Student: The starting design is a 112-residue nanobody with this sequence: EVQLVESGGGLVQAGGSLRLSCVASGIDIDSNYFAWYRQPPGNERDWVATIGPLPKFYADSVKGRFTVSRDNAKNTLYLQMNSLEPEDTATYYCWDFDADIWGQGTLVTVSS

Its target is PhnG, a phosphonate C-P lyase system protein from Bacillaceae: MEQTLRSEVLAEAPLEELVQWVGQIEEVAEVTVMKKPELGLVMMRVKESVEEQMFNLGELLITECTVSVDGDLGFSAILGQHEQKGKALAIIDAVLHSPSIKWVDIKIEIEKWLEVKRHQQEFEKKKQFVMMNRTKVNFDVMDE

Folding the sequences together gives this model.
Amino acid sequence: MEQTLRSEVLAEAPLEELVQWVGQIEEVAEVTVMKKPELGLVMMRVKESVEEQMFNLGELLITECTVSVDGDLGFSAILGQHEQKGKALAIIDAVLHSPSIKWVDIKIEIEKWLEVKRHQQEFEKKKQFVMMNRTKVNFDVMDE
Amino acid sequence: EVQLVESGGGLVQAGGSLRLSCVASGIDIDSNYFAWYRQPPGNERDWVATIGPLPKFYADSVKGRFTVSRDNAKNTLYLQMNSLEPEDTATYYCWDFDADIWGQGTLVTVSS
Repeated sequence: MEQTLRSEVLAEAPLEELVQWVGQIEEVAEVTVMKKPELGLVMMRVKESVEEQMFNLGELLITECTVSVDGDLGFSAILGQHEQKGKALAIIDAVLHSPSIKWVDIKIEIEKWLEVKRHQQEFEKKKQFVMMNRTKVNFDVMDE
Repeated sequence: EVQLVESGGGLVQAGGSLRLSCVASGIDIDSNYFAWYRQPPGNERDWVATIGPLPKFYADSVKGRFTVSRDNAKNTLYLQMNSLEPEDTATYYCWDFDADIWGQGTLVTVSS
């Protein structure tokens, strides 16, 4: 899976799914919060919802988090106020980028899960394309 | 030859329960990812739930009501559906992600 695509799929995953991986990691590793999930502000355009500009006026609220997983750093920055998800993403990030062989099996499992999520998201995108003219803005990404 | 055969569909009243089965043959299900999809009448297929060797994931519309499981000894996957609503009416499909194989589907009709 391409690195950029992996990051996109992971960021869109629901917290409940991320927590399942975090639970497995925490069973065998020490997680230390280096920078607690905290709100930050950035000037960004949210290119998706085209109904108007970017919230434009111009500050986006983000949640940033930094953790250490057995000494390997992980980082996250996500849109909105999502402290638990920020921490979970940072923990997973640390594992995915760790050179440690202890994570080889869980990295393989996470990558497989990401491929399954990507396939699901592509399936949903095809469906939403067919229905797009019925709704101007549709945002909760999973199915409904 | 890998095949998936769904069963357990039928007519049920709203609020009722139903358990779907997906029997795999020609493959060992222990390490594969499987998903349940459903196709409501006249609509595209929707994702319902996914089960891997360890993790389970559910669509928001079924969380708390549906449970996926596997019985490796019987090479069978299950979808337990509780508190069924008319919106759950669909043909339900089992899909093996690793083999890229779909079952034939089983129809679930939920009457009000």

How does the binder sit?

Tutor: Every structure and outcome here is a computed prediction, not a laboratory measurement. Numbering is sequential along each chain, with no antibody scheme.

The binder lies against target helices. Its CDR2 meets target E17, Q20, W21 and W113, while CDR1 and CDR3 cover the stretch from K112 to H119. Its framework rests on target Q120 and F123 and forms salt bridges with E16 and K127. This design is the reference until a better mutant replaces it.

Student: Does T to I at position 50 make a tighter or a looser binder?

Tutor: Far looser, by prediction. Binder T50, in CDR2, only grazes target V116 and Q120, yet the mutant has no reliable placement. Perhaps the larger isoleucine, lacking a hydroxyl, fits poorly beside the polar glutamine.

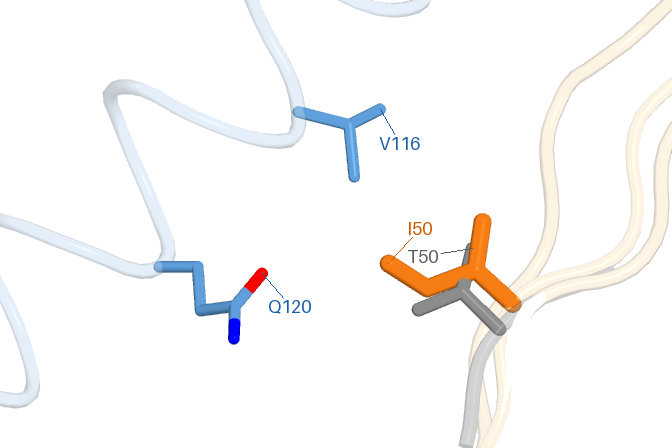
T to I at position 50, with the old side chain gray, the new one orange, and target V116 and Q120 blue. Here and below, any dashes link polar atoms that lie close in one sampled model; the description keeps to bonds found in a majority of the models.

Student: Would F to T at position 97 be an upgrade?

Tutor: No, a predicted downgrade. Binder F97, in CDR3, lies across target K112, E115, V116 and H119, whereas threonine reaches only V116. Binder W102 picks up target F123, but that apparently cannot replace the ring's broad coverage.

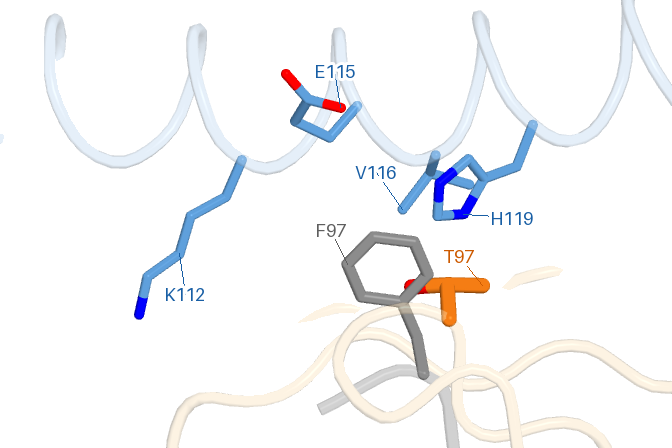
F to T at position 97, with target K112, E115, V116 and H119.

Student: With F to D at position 57 and F to M at position 97 together, does binding go down?

Tutor: Yes, predicted binding drops steeply. Binder F57, in CDR2, rests on target E17 and W113. With its ring and that of F97 gone, no convincing complex emerges. Aspartate may be repelled by E17, but the substitutions' effects cannot be separated.

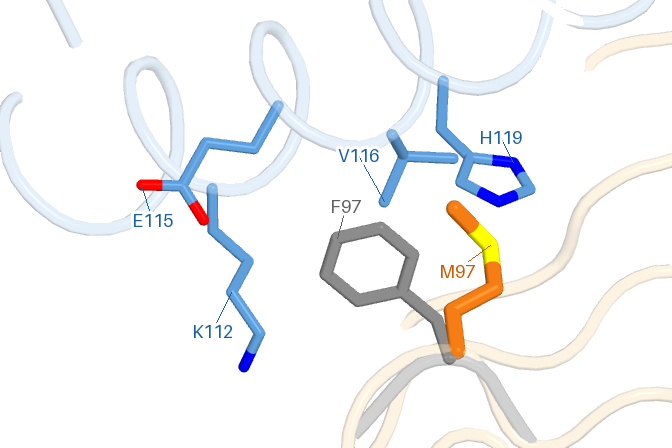
F to M at position 97, overlaid on the earlier pose, with target K112, E115, V116 and H119.

Student: Is S to K at position 31 good or bad news?

Tutor: Neutral news, with predicted binding about the same. Binder S31, in CDR1, just brushes target K112, and lysine finds no lasting partner, so little seems at stake. Serine stays.

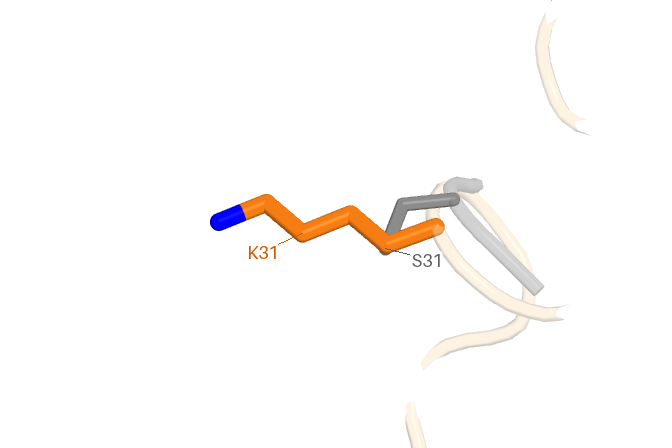
S to K at position 31, with no target residue near enough to draw.

Student: Does binding rise after Y to G at position 33 plus A to P at position 59?

Tutor: No, it is predicted to fall sharply. Binder Y33, in CDR1, presses against target K112, W113 and V116, while binder A59, in CDR2, has no steady contact. The mutant's placement is uncertain. Losing the ring could hurt, as could proline's constraint on the backbone.

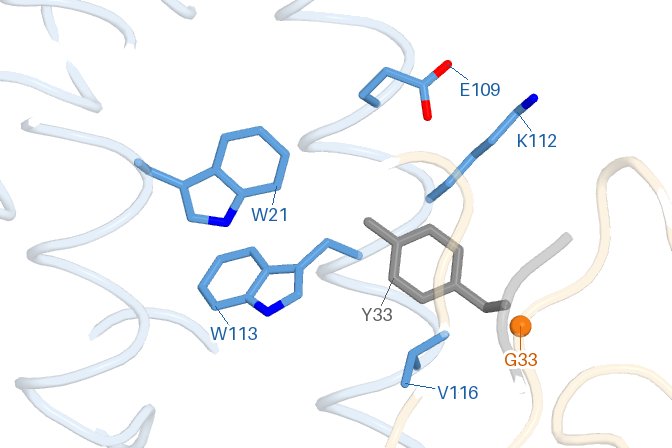
Y to G at position 33, with target residues including K112, W113 and V116.

Student: Is the mutant with F to M at position 57 tighter or looser than the reference?

Tutor: Tighter in the prediction, so it becomes the reference. Methionine keeps the contacts with target E17 and W113. Binder P55 now reaches W113 too, though binder R45 stops leaning on target F123. A flexible hydrophobic chain may let CDR2 settle better than a rigid ring does.

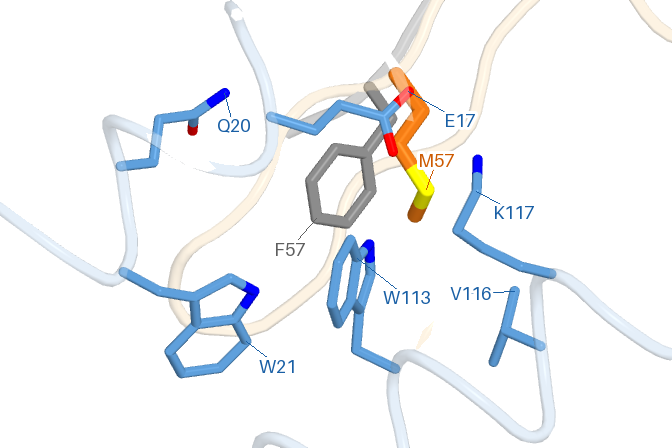
F to M at position 57, with target residues including E17 and W113.

Student: Suppose we take K to I at position 56. An upgrade?

Tutor: No, the computed result is a downgrade. Binder K56, in CDR2, has a backbone hydrogen bond with target Q20, which isoleucine merely skims. Branching close to the backbone may disturb that bond's geometry.

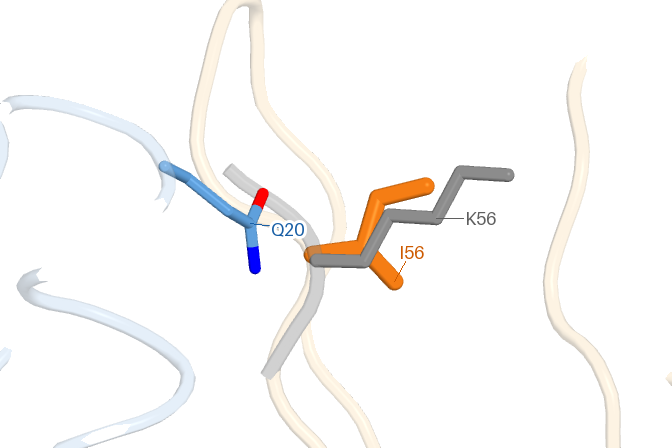
K to I at position 56, with target Q20.

Student: If I introduce Y to R at position 33, does binding go down?

Tutor: Yes, modelled binding plunges. The mutant finds no dependable pose. Arginine replaces a packed ring with a positive charge near target K112, plausibly a poor exchange.

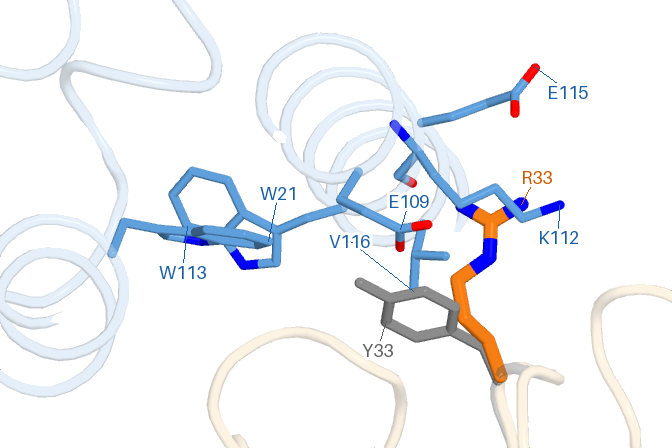
Y to R at position 33, overlaid on the earlier pose, near target E109, K112 and W113.

Student: What's the news for P to K at position 53?

Tutor: Neutral, as expected binding hardly moves. Binder P53, in CDR2, has no consistent contact, while lysine lies against target E109. The charges are complementary, but the contact brings no clear benefit, and the reference is unchanged.

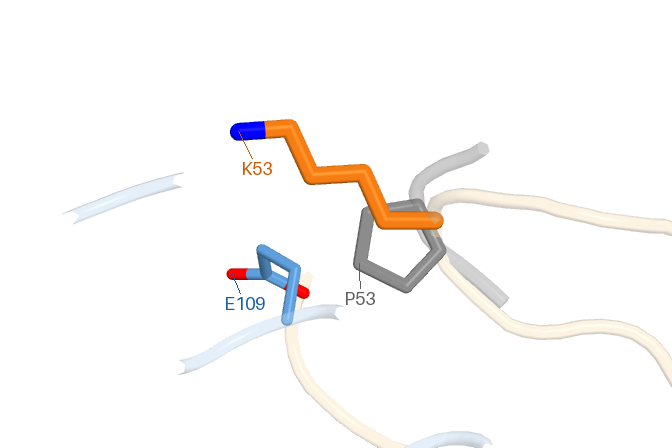
P to K at position 53, with target E109.

Student: Does binding rise after P to K at position 55?

Tutor: No, predicted binding falls a long way. Binder P55, in CDR2, nestles against target W21 and W113, and with lysine the binder cannot be placed with confidence. Burying a charge against those tryptophans is probably costly.

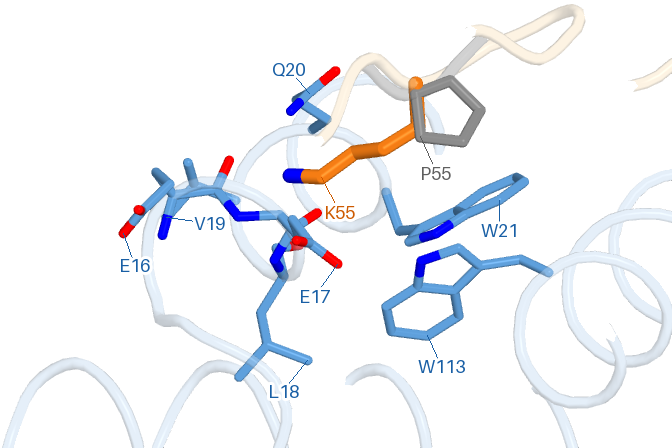
P to K at position 55, overlaid on the earlier pose, near target Q20, W21 and W113.

Student: Tighter or looser with W to Y at position 95?

Tutor: Looser, as modelled. Binder W95, in CDR3, sits against target H119. Tyrosine keeps that contact and adds a hydrogen bond to it, but binder F97 loses target K112. The larger ring may support CDR3 packing that is worth more than the bond.

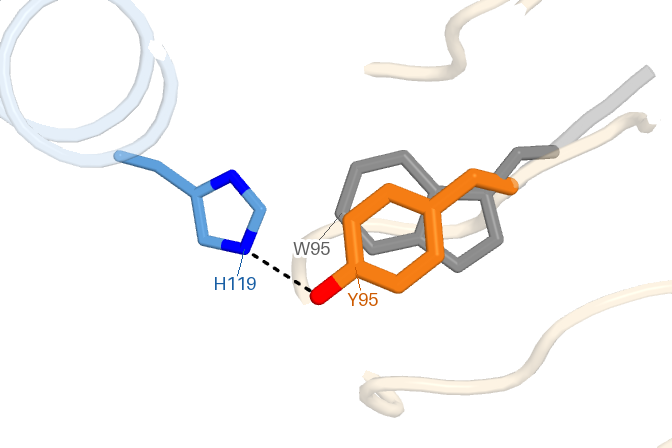
W to Y at position 95, with target H119.

Student: Would Y to S at position 33 be an upgrade?

Tutor: No, a large predicted downgrade. No trustworthy pose remains. Serine has a hydroxyl but lacks tyrosine's reach and flat surface, suggesting that this reference depends on the ring's packing around target K112 and W113.

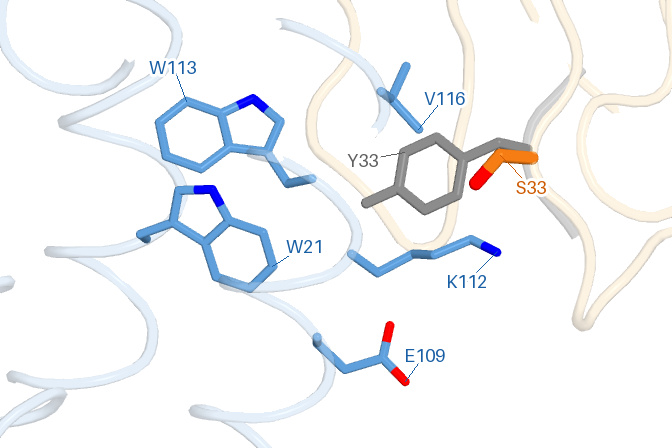
Y to S at position 33, overlaid on the earlier pose, near target K112, W113 and V116.

Student: If I introduce P to F at position 55, does binding go down?

Tutor: No, predicted binding goes up, and this mutant becomes the reference. Phenylalanine meets the same target W21 and W113, presumably with more hydrophobic surface. Nearby contacts shift: binder Y33 leaves W113 and hydrogen-bonds to target E109, binder P53 reaches E109, and binder L54 trades packing against target Q24 for a backbone hydrogen bond with it.

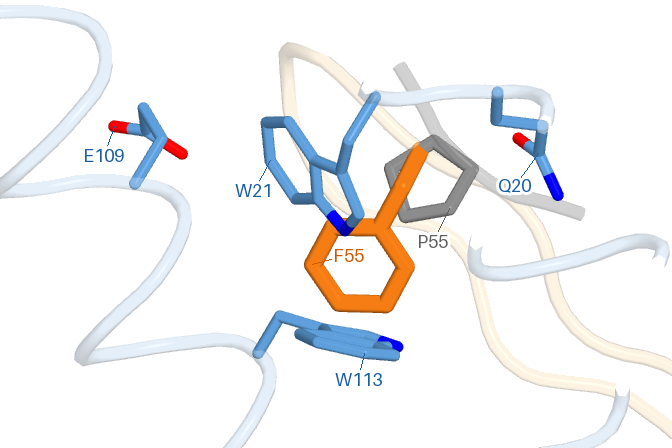
P to F at position 55, with target Q20, W21, E109 and W113.

Student: Is F to Y at position 55 good or bad news?

Tutor: Bad news, since predicted binding suffers. Both rings contact target W21 and W113, so the contacts don't explain it. Possibly the hydroxyl is partly buried without a partner.

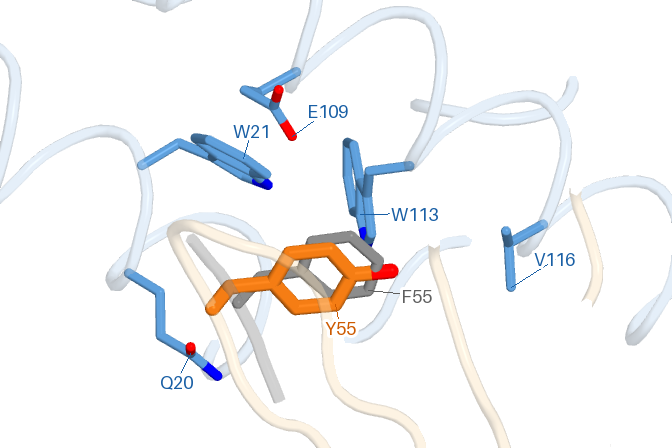
F to Y at position 55, with target residues including W21 and W113.

Student: Does binding rise after L to Y at position 54?

Tutor: No, it falls in the prediction. Tyrosine keeps this CDR2 leucine's packing with target W21 and E109 and its backbone hydrogen bond with Q24. However, binder P53 loses E109, so the bulkier ring may nudge the loop aside.

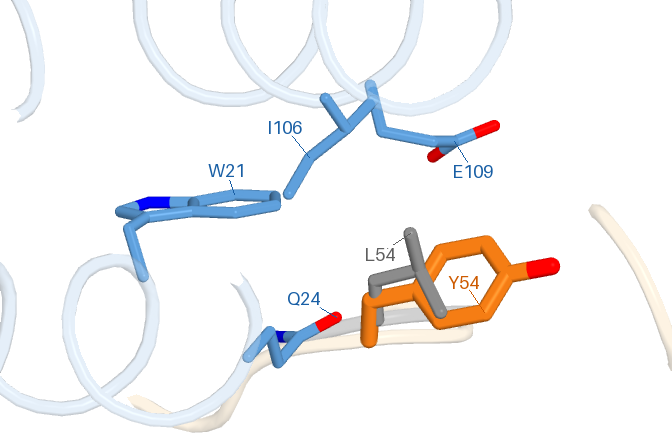
L to Y at position 54, with target W21, Q24, I106 and E109.

Student: Is Y to A at position 33 with P to K at position 53 tighter or looser?

Tutor: Tighter, by prediction, and both substitutions enter the reference. Binder A33 still touches target K112 but gives up tyrosine's hydrogen bond to E109. Binder K53 keeps proline's packing there and adds a backbone hydrogen bond with E109. Binder S31 gains a backbone hydrogen bond with target K112, while binder T50 and L54 settle against target V116 and I106, respectively.

Neither substitution can take the credit alone. Lysine was neutral earlier, and the other mutants lacking Y33 fared far worse, but all those preceded F55. With binder Y33 already off target W113, its ring may have become dispensable, and alanine may allow a closer approach.

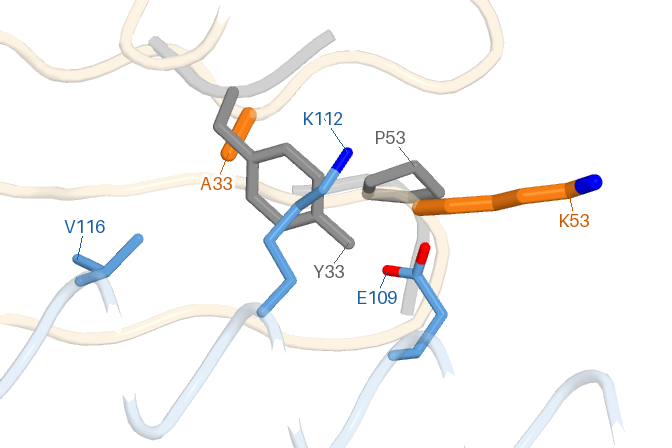
Y to A at position 33 and P to K at position 53, with target E109, K112 and V116.

Student: Would K to S at position 56 be an upgrade?

Tutor: No, more of a wash in the prediction, so lysine stays. Serine preserves the backbone hydrogen bond with target Q20 that isoleucine lost, suggesting that the bond matters more than the charge.

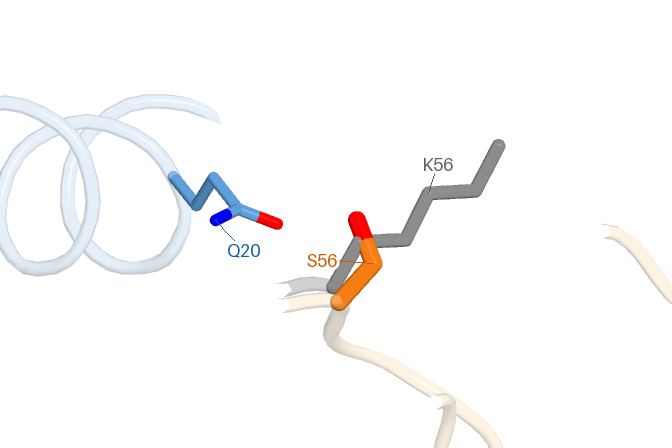
K to S at position 56, with target Q20.

Student: Which design is best overall?

Tutor: The one combining Y to A at position 33, P to K at position 53, P to F at position 55 and F to M at position 57. It has a confidently modelled interface and is predicted to bind far better than the start: EVQLVESGGGLVQAGGSLRLSCVASGIDIDSNAFAWYRQPPGNERDWVATIGKLFKMYADSVKGRFTVSRDNAKNTLYLQMNSLEPEDTATYYCWDFDADIWGQGTLVTVSS

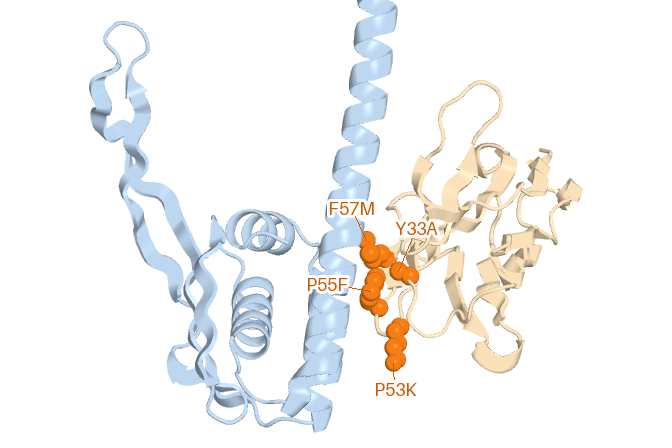
The final complex, with the target pale blue, the binder pale orange, and side chains that differ from the start as orange spheres.

Student: So what does this target want from a binder?

Tutor: The predictions favor hydrophobic CDR2 side chains around target W21 and W113: leucine at binder position 54, phenylalanine at 55 and methionine at 57. Backbone hydrogen bonds tie that loop to target Q20, Q24 and E109, with lysine or serine acceptable at binder position 56. Binder A33 and K53 are favored as a pair with F55 present.

In CDR3, they favor large aromatics, with binder W95 on target H119 and binder F97 across target E115, V116 and H119. Salt bridges flank this packing, joining binder E44, D46, K63 and D98 to target R134, K127, E16 and K112, respectively, though no mutant tests them.

On the binder, they argue against isoleucine at 50 or 56, tyrosine at 54, lysine or tyrosine at 55, smaller side chains at 95 or 97, and removing the ring at 33 while it still rests on target W113.